The target was the phage ABA sandwich domain-containing protein from the Bacillus cereus group.

Target sequence: MDTLSICNETVNHQVATEVLGWEFNSEEGCYYEVTCGAKSRVMEKHDWNPIENLNQSWKVIEHFKKKGFTYNLVEVTKELVEFLELEIIGLGDTLCRIYKETGEFFIFDSHESVANTPMQAICLTGIQVARGEVSHEHEDRNNE

Starting nanobody (VHH), numbered sequentially along the chain: EVQLVESGGGLVQAGGSLRLSCVASGITIGNDPMAWYRQPPGNERDWVATIWGQVTFYADSVKGRFTVSRDNAKNTLYLQMNSLEPEDTATYYCWDDNNKIWGQGTLVTVSS

Every structure and outcome described here was computed, so the verdicts reflect predictions about the interface and not measured affinities.

## Candidate 1: p.Phe57Tyr/p.Asp97Asn

The starting nanobody served as the first reference. Its CDR2 residue Phe57 rested against target Thr10, Val11, Gln14 and Ile127, while its CDR3 residue Asp97 touched target Cys7. This candidate added a hydroxyl to the former and removed the charge from the latter.

It was predicted to bind much more weakly and was dropped. No reliable binding geometry emerged, and the effects of the two swaps could not be separated.

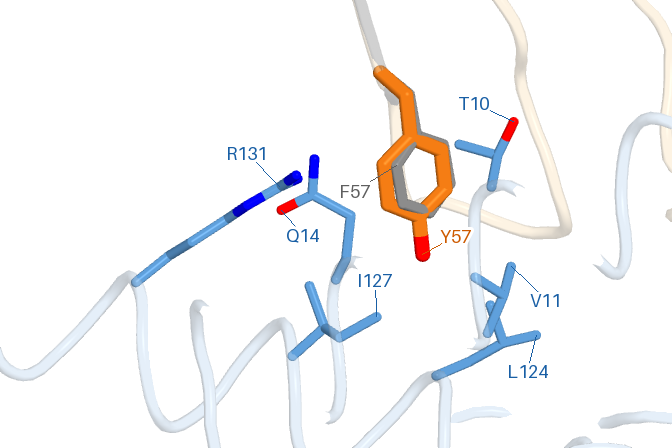
The p.Phe57Tyr swap is overlaid on the reference pose, with the old side chain in gray, the new one in orange, and target residues including Thr10, Val11, Gln14 and Ile127 in blue. Here and below, any dashes link polar atoms that lie close in one sampled model; only those that persist from model to model count as bonds in the text.

## Candidate 2: p.Val55Pro

Proline replaced Val55 of CDR2, which lay against Leu124, Ile127 and Gln128 on a target helix. The modelled interaction became far weaker, and valine was retained. The variant could not be placed with confidence, but proline restricts the backbone and lacks an amide hydrogen, so it may have distorted the loop.

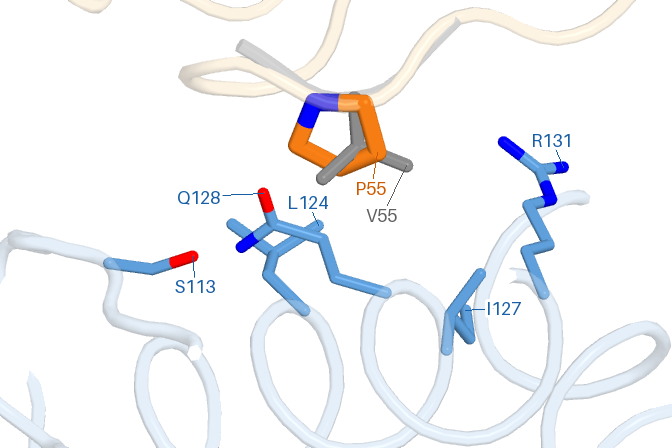
The p.Val55Pro swap is overlaid on the reference pose near target Leu124, Ile127 and Gln128.

## Candidate 3: p.Lys100Ser

Lys100 in CDR3 touched target Leu4 and hydrogen-bonded to its backbone. Shortening it to serine was predicted to be neutral, so the reference stood. Ser100 made no lasting contact, while binder Trp95 picked up target Thr3. Either the lysine contributed little or the new contact made up for it.

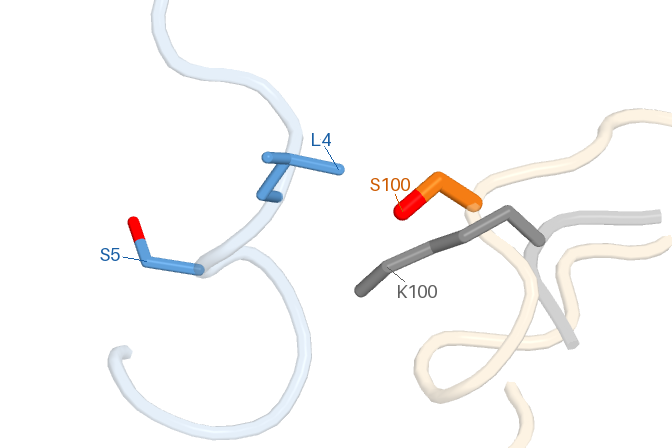
The p.Lys100Ser swap is shown beside target Leu4 and Ser5.

## Candidate 4: p.Asp97Phe

Binder Asp97, the small acidic residue against target Cys7, became phenylalanine. The candidate underperformed in silico and was set aside. Its placement was too uncertain to read contacts from, though a bulky ring may have been hard to fit at the start of this target helix.

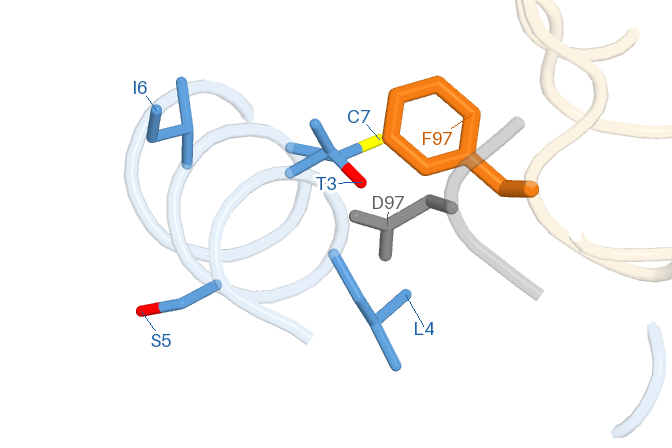
The p.Asp97Phe swap is shown with target residues Thr3 through Cys7.

## Candidate 5: p.Asp97Tyr

Tyrosine was next to replace binder Asp97 at its contact with target Cys7. This swap was predicted to be strongly deleterious and was not kept. No dependable complex was obtained. As with phenylalanine, crowding was a plausible cause, and adding a polar hydroxyl to the ring offered no rescue.

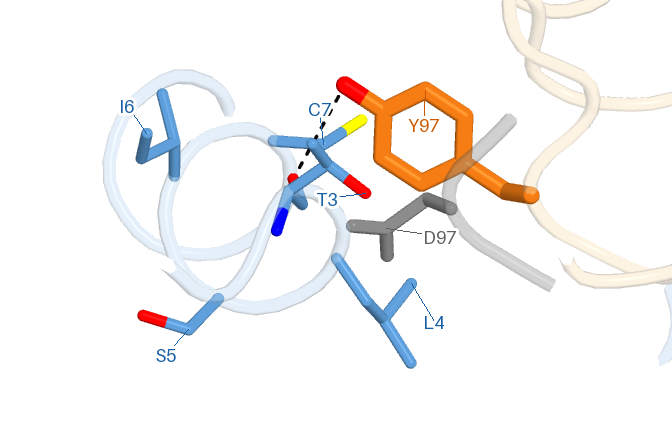
The p.Asp97Tyr swap is shown with target residues Thr3 through Cys7.

## Candidate 6: p.Trp52Phe/p.Asp97Val

Trp52 in CDR2 spanned target Cys7, Asn8, Val11, Ile51, Gln120 and Leu124. It became phenylalanine, while binder Asp97, next to target Cys7, became valine. Predicted binding was about the same, and neither swap was adopted.

Phe52 lost target Asn8 and Ile51 but held the rest of the patch, and Val97 touched target Leu4 and Cys7. Binder Tyr37 shifted from target Ile6 to Thr3, which also gained packing and a hydrogen bond from binder Trp95. A smaller aromatic and a compact hydrophobic residue thus seemed tolerable together, although one swap could have offset the other.

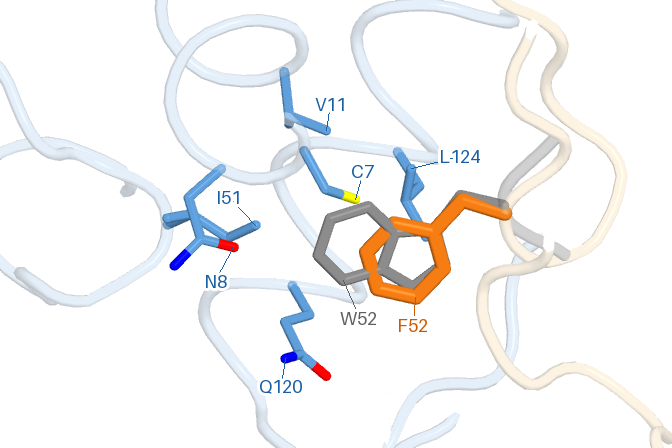
The p.Trp52Phe swap is shown among target Cys7, Asn8, Val11, Ile51, Gln120 and Leu124.

## Candidate 7: p.Trp52Ser

Binder Trp52, which bridged the target helices bearing Val11 and Leu124, was cut down to serine. The candidate underperformed badly in silico and was discarded. It had no well-defined binding mode. Serine probably left empty much of the space that the indole ring had filled.

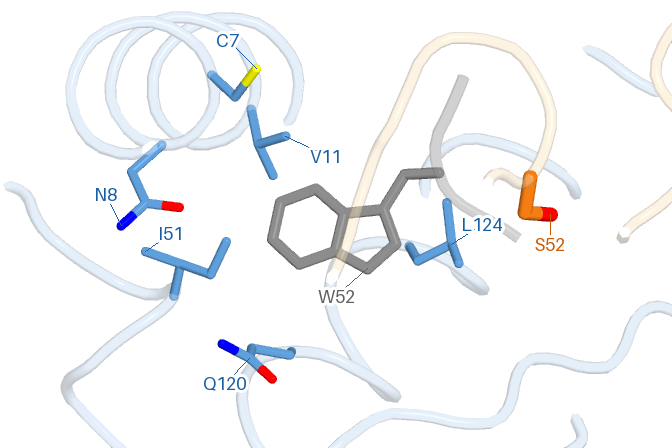
The p.Trp52Ser swap is shown with target Cys7, Val11, Gln120 and Leu124.

## Candidate 8: p.Trp52Asn

Asparagine took the place of binder Trp52 on the patch around target Cys7, Val11 and Leu124. Binding was predicted to be much weaker, so tryptophan stayed. The structure was again uncertain, but a small polar amide was likely a poor substitute for a broad ring on this partly hydrophobic surface.

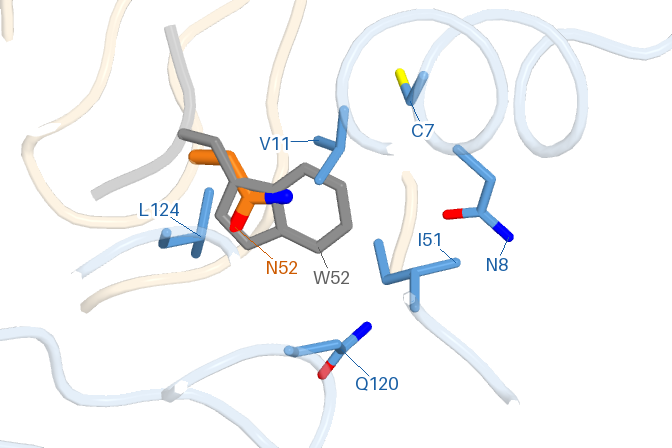
The p.Trp52Asn swap is shown with target Cys7, Val11, Gln120 and Leu124.

## Candidate 9: p.Gly30Arg/p.Asn98Gln

Neither Gly30 in CDR1 nor Asn98 in CDR3 made consistent contact with the target. They were lengthened to arginine and glutamine, respectively. The candidate was predicted to bind more tightly and became the reference.

Arg30 formed a salt bridge with target Glu87 and leaned on target Ile89, while Gln98 hydrogen-bonded to target Asn116. Binder Asp97 also gained a hydrogen bond to target Ser5. The longer side chains appeared to extend the interface onto nearby target loops, though neither swap could be credited alone.

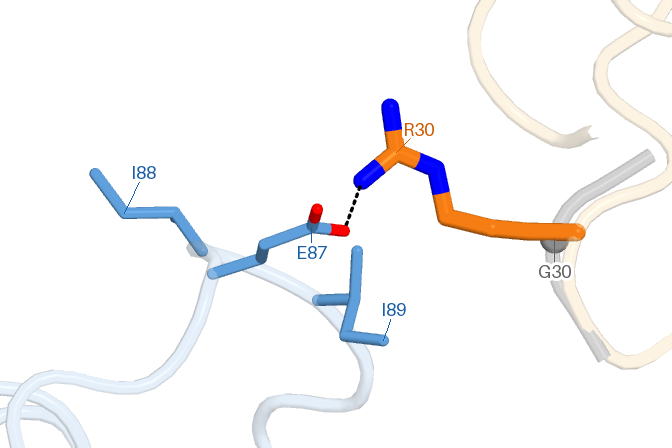
The p.Gly30Arg swap is shown beside target Glu87, Ile88 and Ile89.

## Candidate 10: p.Val55Thr/p.Asp97Gly

In the new reference, binder Val55 touched target Leu124 and Gln128, and binder Asp97 engaged target Ser5 and Cys7. Changing them to threonine and glycine made the modelled interaction far weaker, and both swaps were rejected.

No trustworthy pose was available. Threonine may have put a hydroxyl against a nonpolar surface, and glycine may have loosened CDR3 while removing its side-chain contacts there. Either or both could have been responsible.

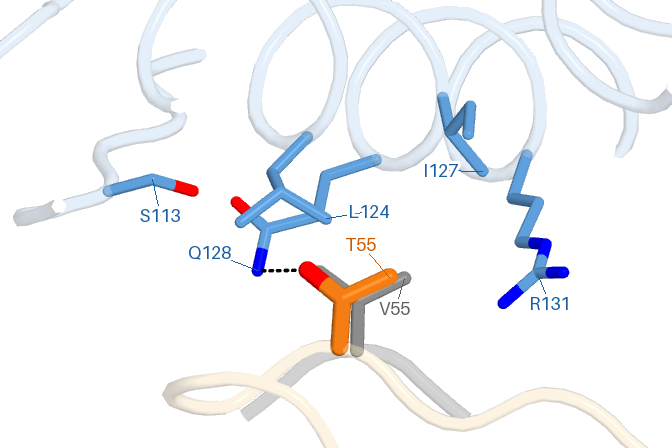
The p.Val55Thr swap is shown near target Leu124, Ile127 and Gln128.

## Candidate 11: p.Trp52Leu

Leucine was tried in place of binder Trp52, whose partners included target Val11, Ile51 and Leu124. The swap was predicted to be highly deleterious and was abandoned. Its contacts could not be assigned reliably. Hydrophobicity alone seemed insufficient here, since the only replacement tolerated, phenylalanine in candidate 6, had kept a flat aromatic ring.

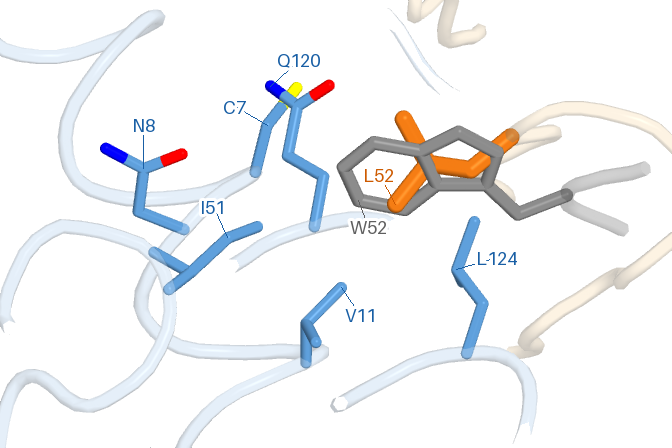
The p.Trp52Leu swap is shown with target Cys7, Val11, Ile51 and Leu124.

## Candidate 12: p.Asn99Arg

Asn99 in CDR3, which had no regular partner on the target, became arginine. The modelled interaction was essentially unchanged, and the reference was kept. Arg99 found no partner either, which probably explained the result. Contacts appeared between binder Thr28 and target Ile89 and between binder Val55 and target Ile127, without evident benefit.

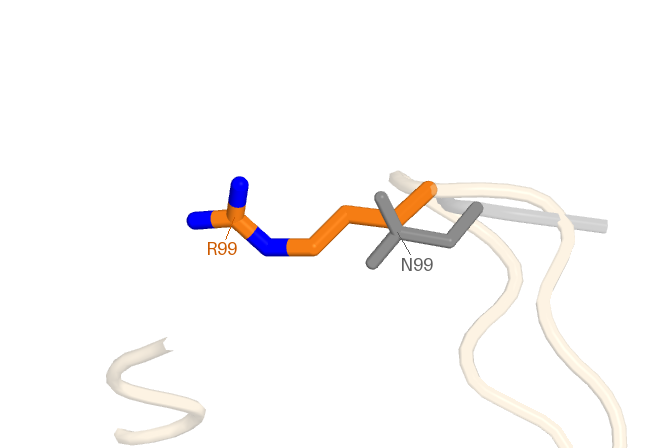
The p.Asn99Arg swap is shown with no target residue near enough to draw.

## Candidate 13: p.Asn31Asp

Asn31 in CDR1 only grazed target Ile89. Aspartate preserved its shape while adding a negative charge. The candidate was predicted to bind more weakly and was not carried forward. Asp31 had no stable contact, and repulsion from acidic target residues in the area, such as Glu87 and Asp93, was a possible cause.

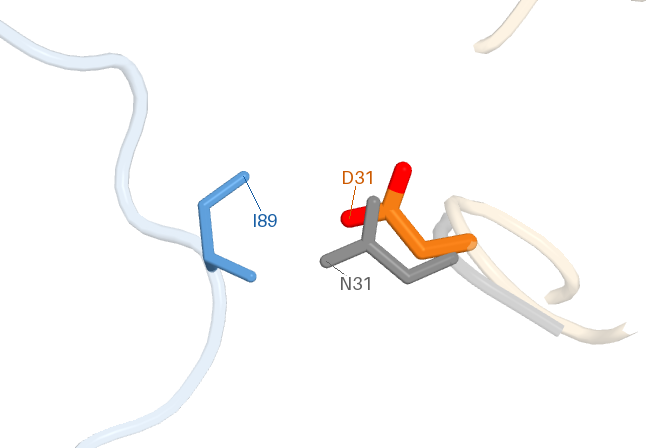
The p.Asn31Asp swap is shown next to target Ile89.

## Candidate 14: p.Asn31Arg

Binder Asn31, with its marginal contact to target Ile89, was next exchanged for a long, positively charged arginine. This candidate outperformed the reference in silico and replaced it.

Arg31 made a salt bridge with target Asp93 and a hydrogen bond to the backbone of target Val114, both in strands. Binder Arg30 meanwhile lost its salt bridge to target Glu87. Together with the aspartate result, this suggested that position 31 benefited from positive charge and reach.

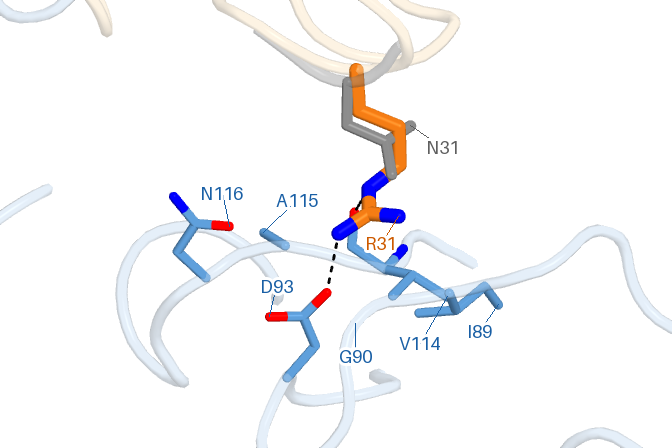
The p.Asn31Arg swap is shown with target Ile89, Asp93, Val114 and Asn116.

## Candidate 15: p.Phe57Thr

Binder Phe57 still lay across target Thr10, Val11, Gln14 and Ile127 when it was swapped for the smaller, polar threonine. The change was predicted to be beneficial, and this candidate became the reference.

Thr57 touched only target Gln14, but formed a hydrogen bond with it. Binder Gln54 took over the contact with target Gln128 from binder Val55, which regained target Ile127, and binder Arg30 settled against target Glu87. A well-placed hydroxyl and some repacking of CDR2 apparently outweighed the ring's broader coverage.

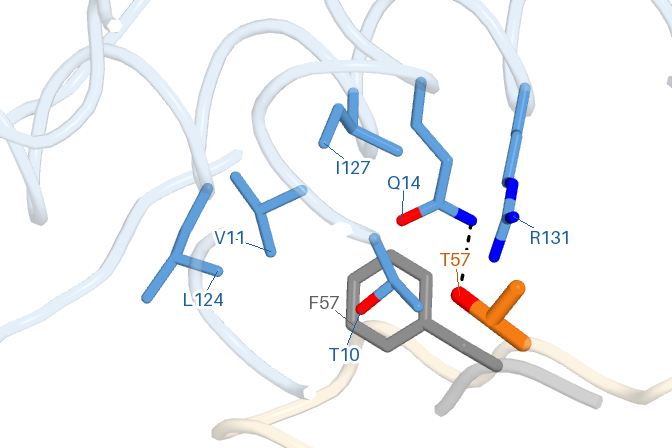
The p.Phe57Thr swap is shown with target Thr10, Val11, Gln14 and Ile127.

## Candidate 16: p.Asp97Asn

By now binder Asp97 sat against target Ser5 and Cys7, hydrogen-bonding to the former and to the backbone of the latter. Asparagine was tested there on its own. The modelled interaction got weaker, so aspartate remained.

Asn97 still touched target Cys7 but lost the hydrogen bonds. New contacts from binder Tyr37 to target Thr3, and from binder Trp95 to target Thr3 and Leu4, did not compensate. The carboxylate probably suited the start of the target helix, where exposed backbone amides tend to favor a negatively charged acceptor.

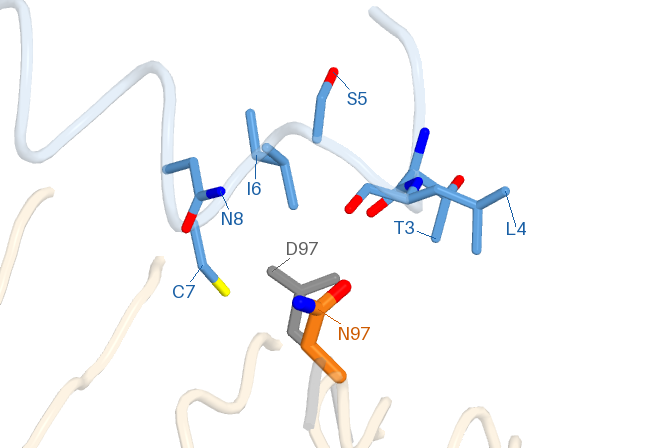
The p.Asp97Asn swap is shown with target residues Thr3 through Asn8.

## Candidate 17: p.Thr28Ser

Thr28 in CDR1 had no persistent target contact, and serine removed just its methyl group. The swap was predicted to be neutral and was left out. Ser28 likewise stayed clear of the target, as might be expected of a peripheral position. Binder Asp97 gained a hydrogen bond to the backbone of target Ile6, with no apparent advantage.

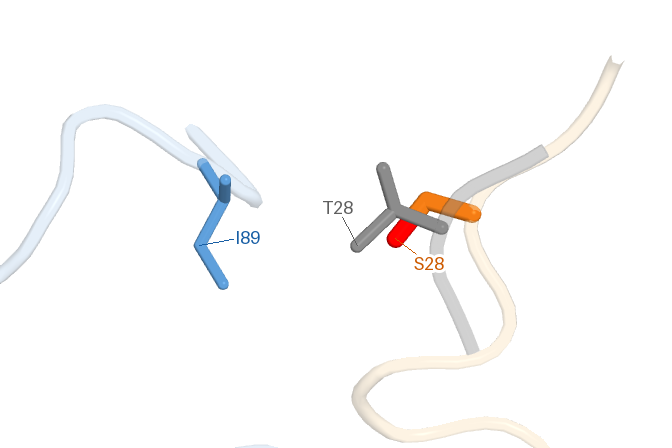
The p.Thr28Ser swap is shown near target Ile89.

## Candidate 18: p.Asp97Pro

Proline replaced binder Asp97, the hydrogen-bonding partner of target Ser5 and Cys7. The candidate was predicted to bind far more weakly, leaving the reference in place. Pro97 touched only target Leu4. Its ring could not reproduce the polar contacts and may also have bent CDR3 away from the helix.

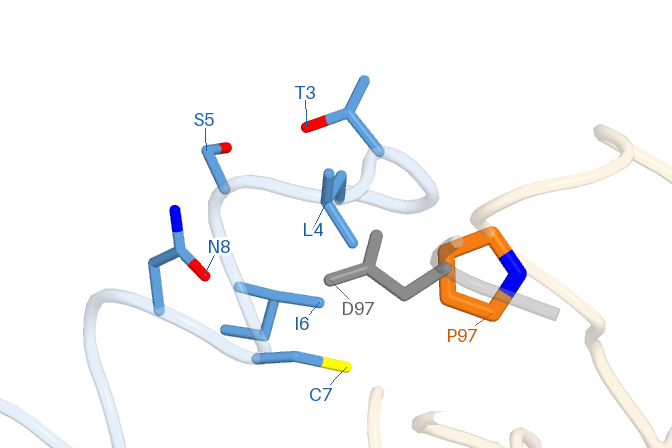
The p.Asp97Pro swap is shown with target residues Thr3 through Asn8.

## The resulting design and its lessons

The best design overall was candidate 15, which carried p.Gly30Arg/p.Asn31Arg/p.Phe57Thr/p.Asn98Gln. It was predicted to bind far more tightly than the starting nanobody, with a confidently modelled interface.

Final sequence: EVQLVESGGGLVQAGGSLRLSCVASGITIRRDPMAWYRQPPGNERDWVATIWGQVTTYADSVKGRFTVSRDNAKNTLYLQMNSLEPEDTATYYCWDDQNKIWGQGTLVTVSS

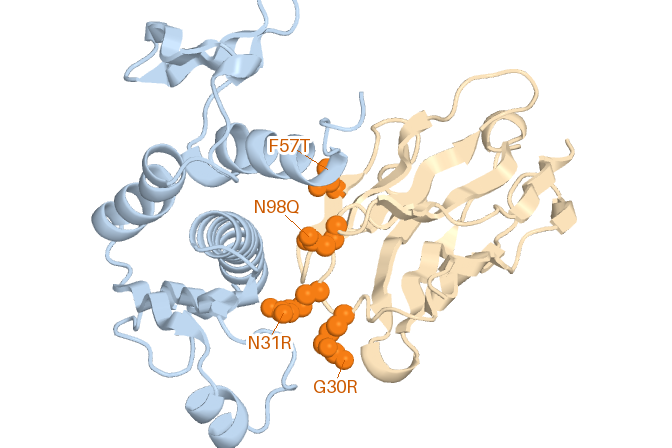
The whole final complex is shown with the target in pale blue, the binder in pale orange and the side chains that differ from the start as orange spheres.

The predictions favored a binder anchored on the target's helices by an aromatic residue at position 52, where tryptophan covered the patch around target Cys7, Val11 and Leu124. Binder Val55 added nonpolar contact with target Leu124 and Ile127, and binder Asp97 supplied hydrogen bonds to target Ser5 and Cys7. Binder Pro33, Tyr37, Trp47 and Thr50 lined the target helix at Ile6, Cys7 and Thr10, and the backbone of binder Thr56 hydrogen-bonded to target Arg131, but these positions were never varied.

Around that core, the predictions favored polar side chains matched to specific partners: arginine at binder position 31 for target Asp93, and a small hydroxyl-bearing threonine at 57 for target Gln14. Binder Arg30 and Gln98, which reached target Glu87 and Asn116, were supported only as a pair.

The models disfavored serine, asparagine or leucine at binder position 52, proline at 55 and negative charge at 31. At binder position 97 they disfavored aromatic rings, proline and even the similarly shaped asparagine. Valine was tolerated there alongside Phe52, but aspartate remained the best-supported choice.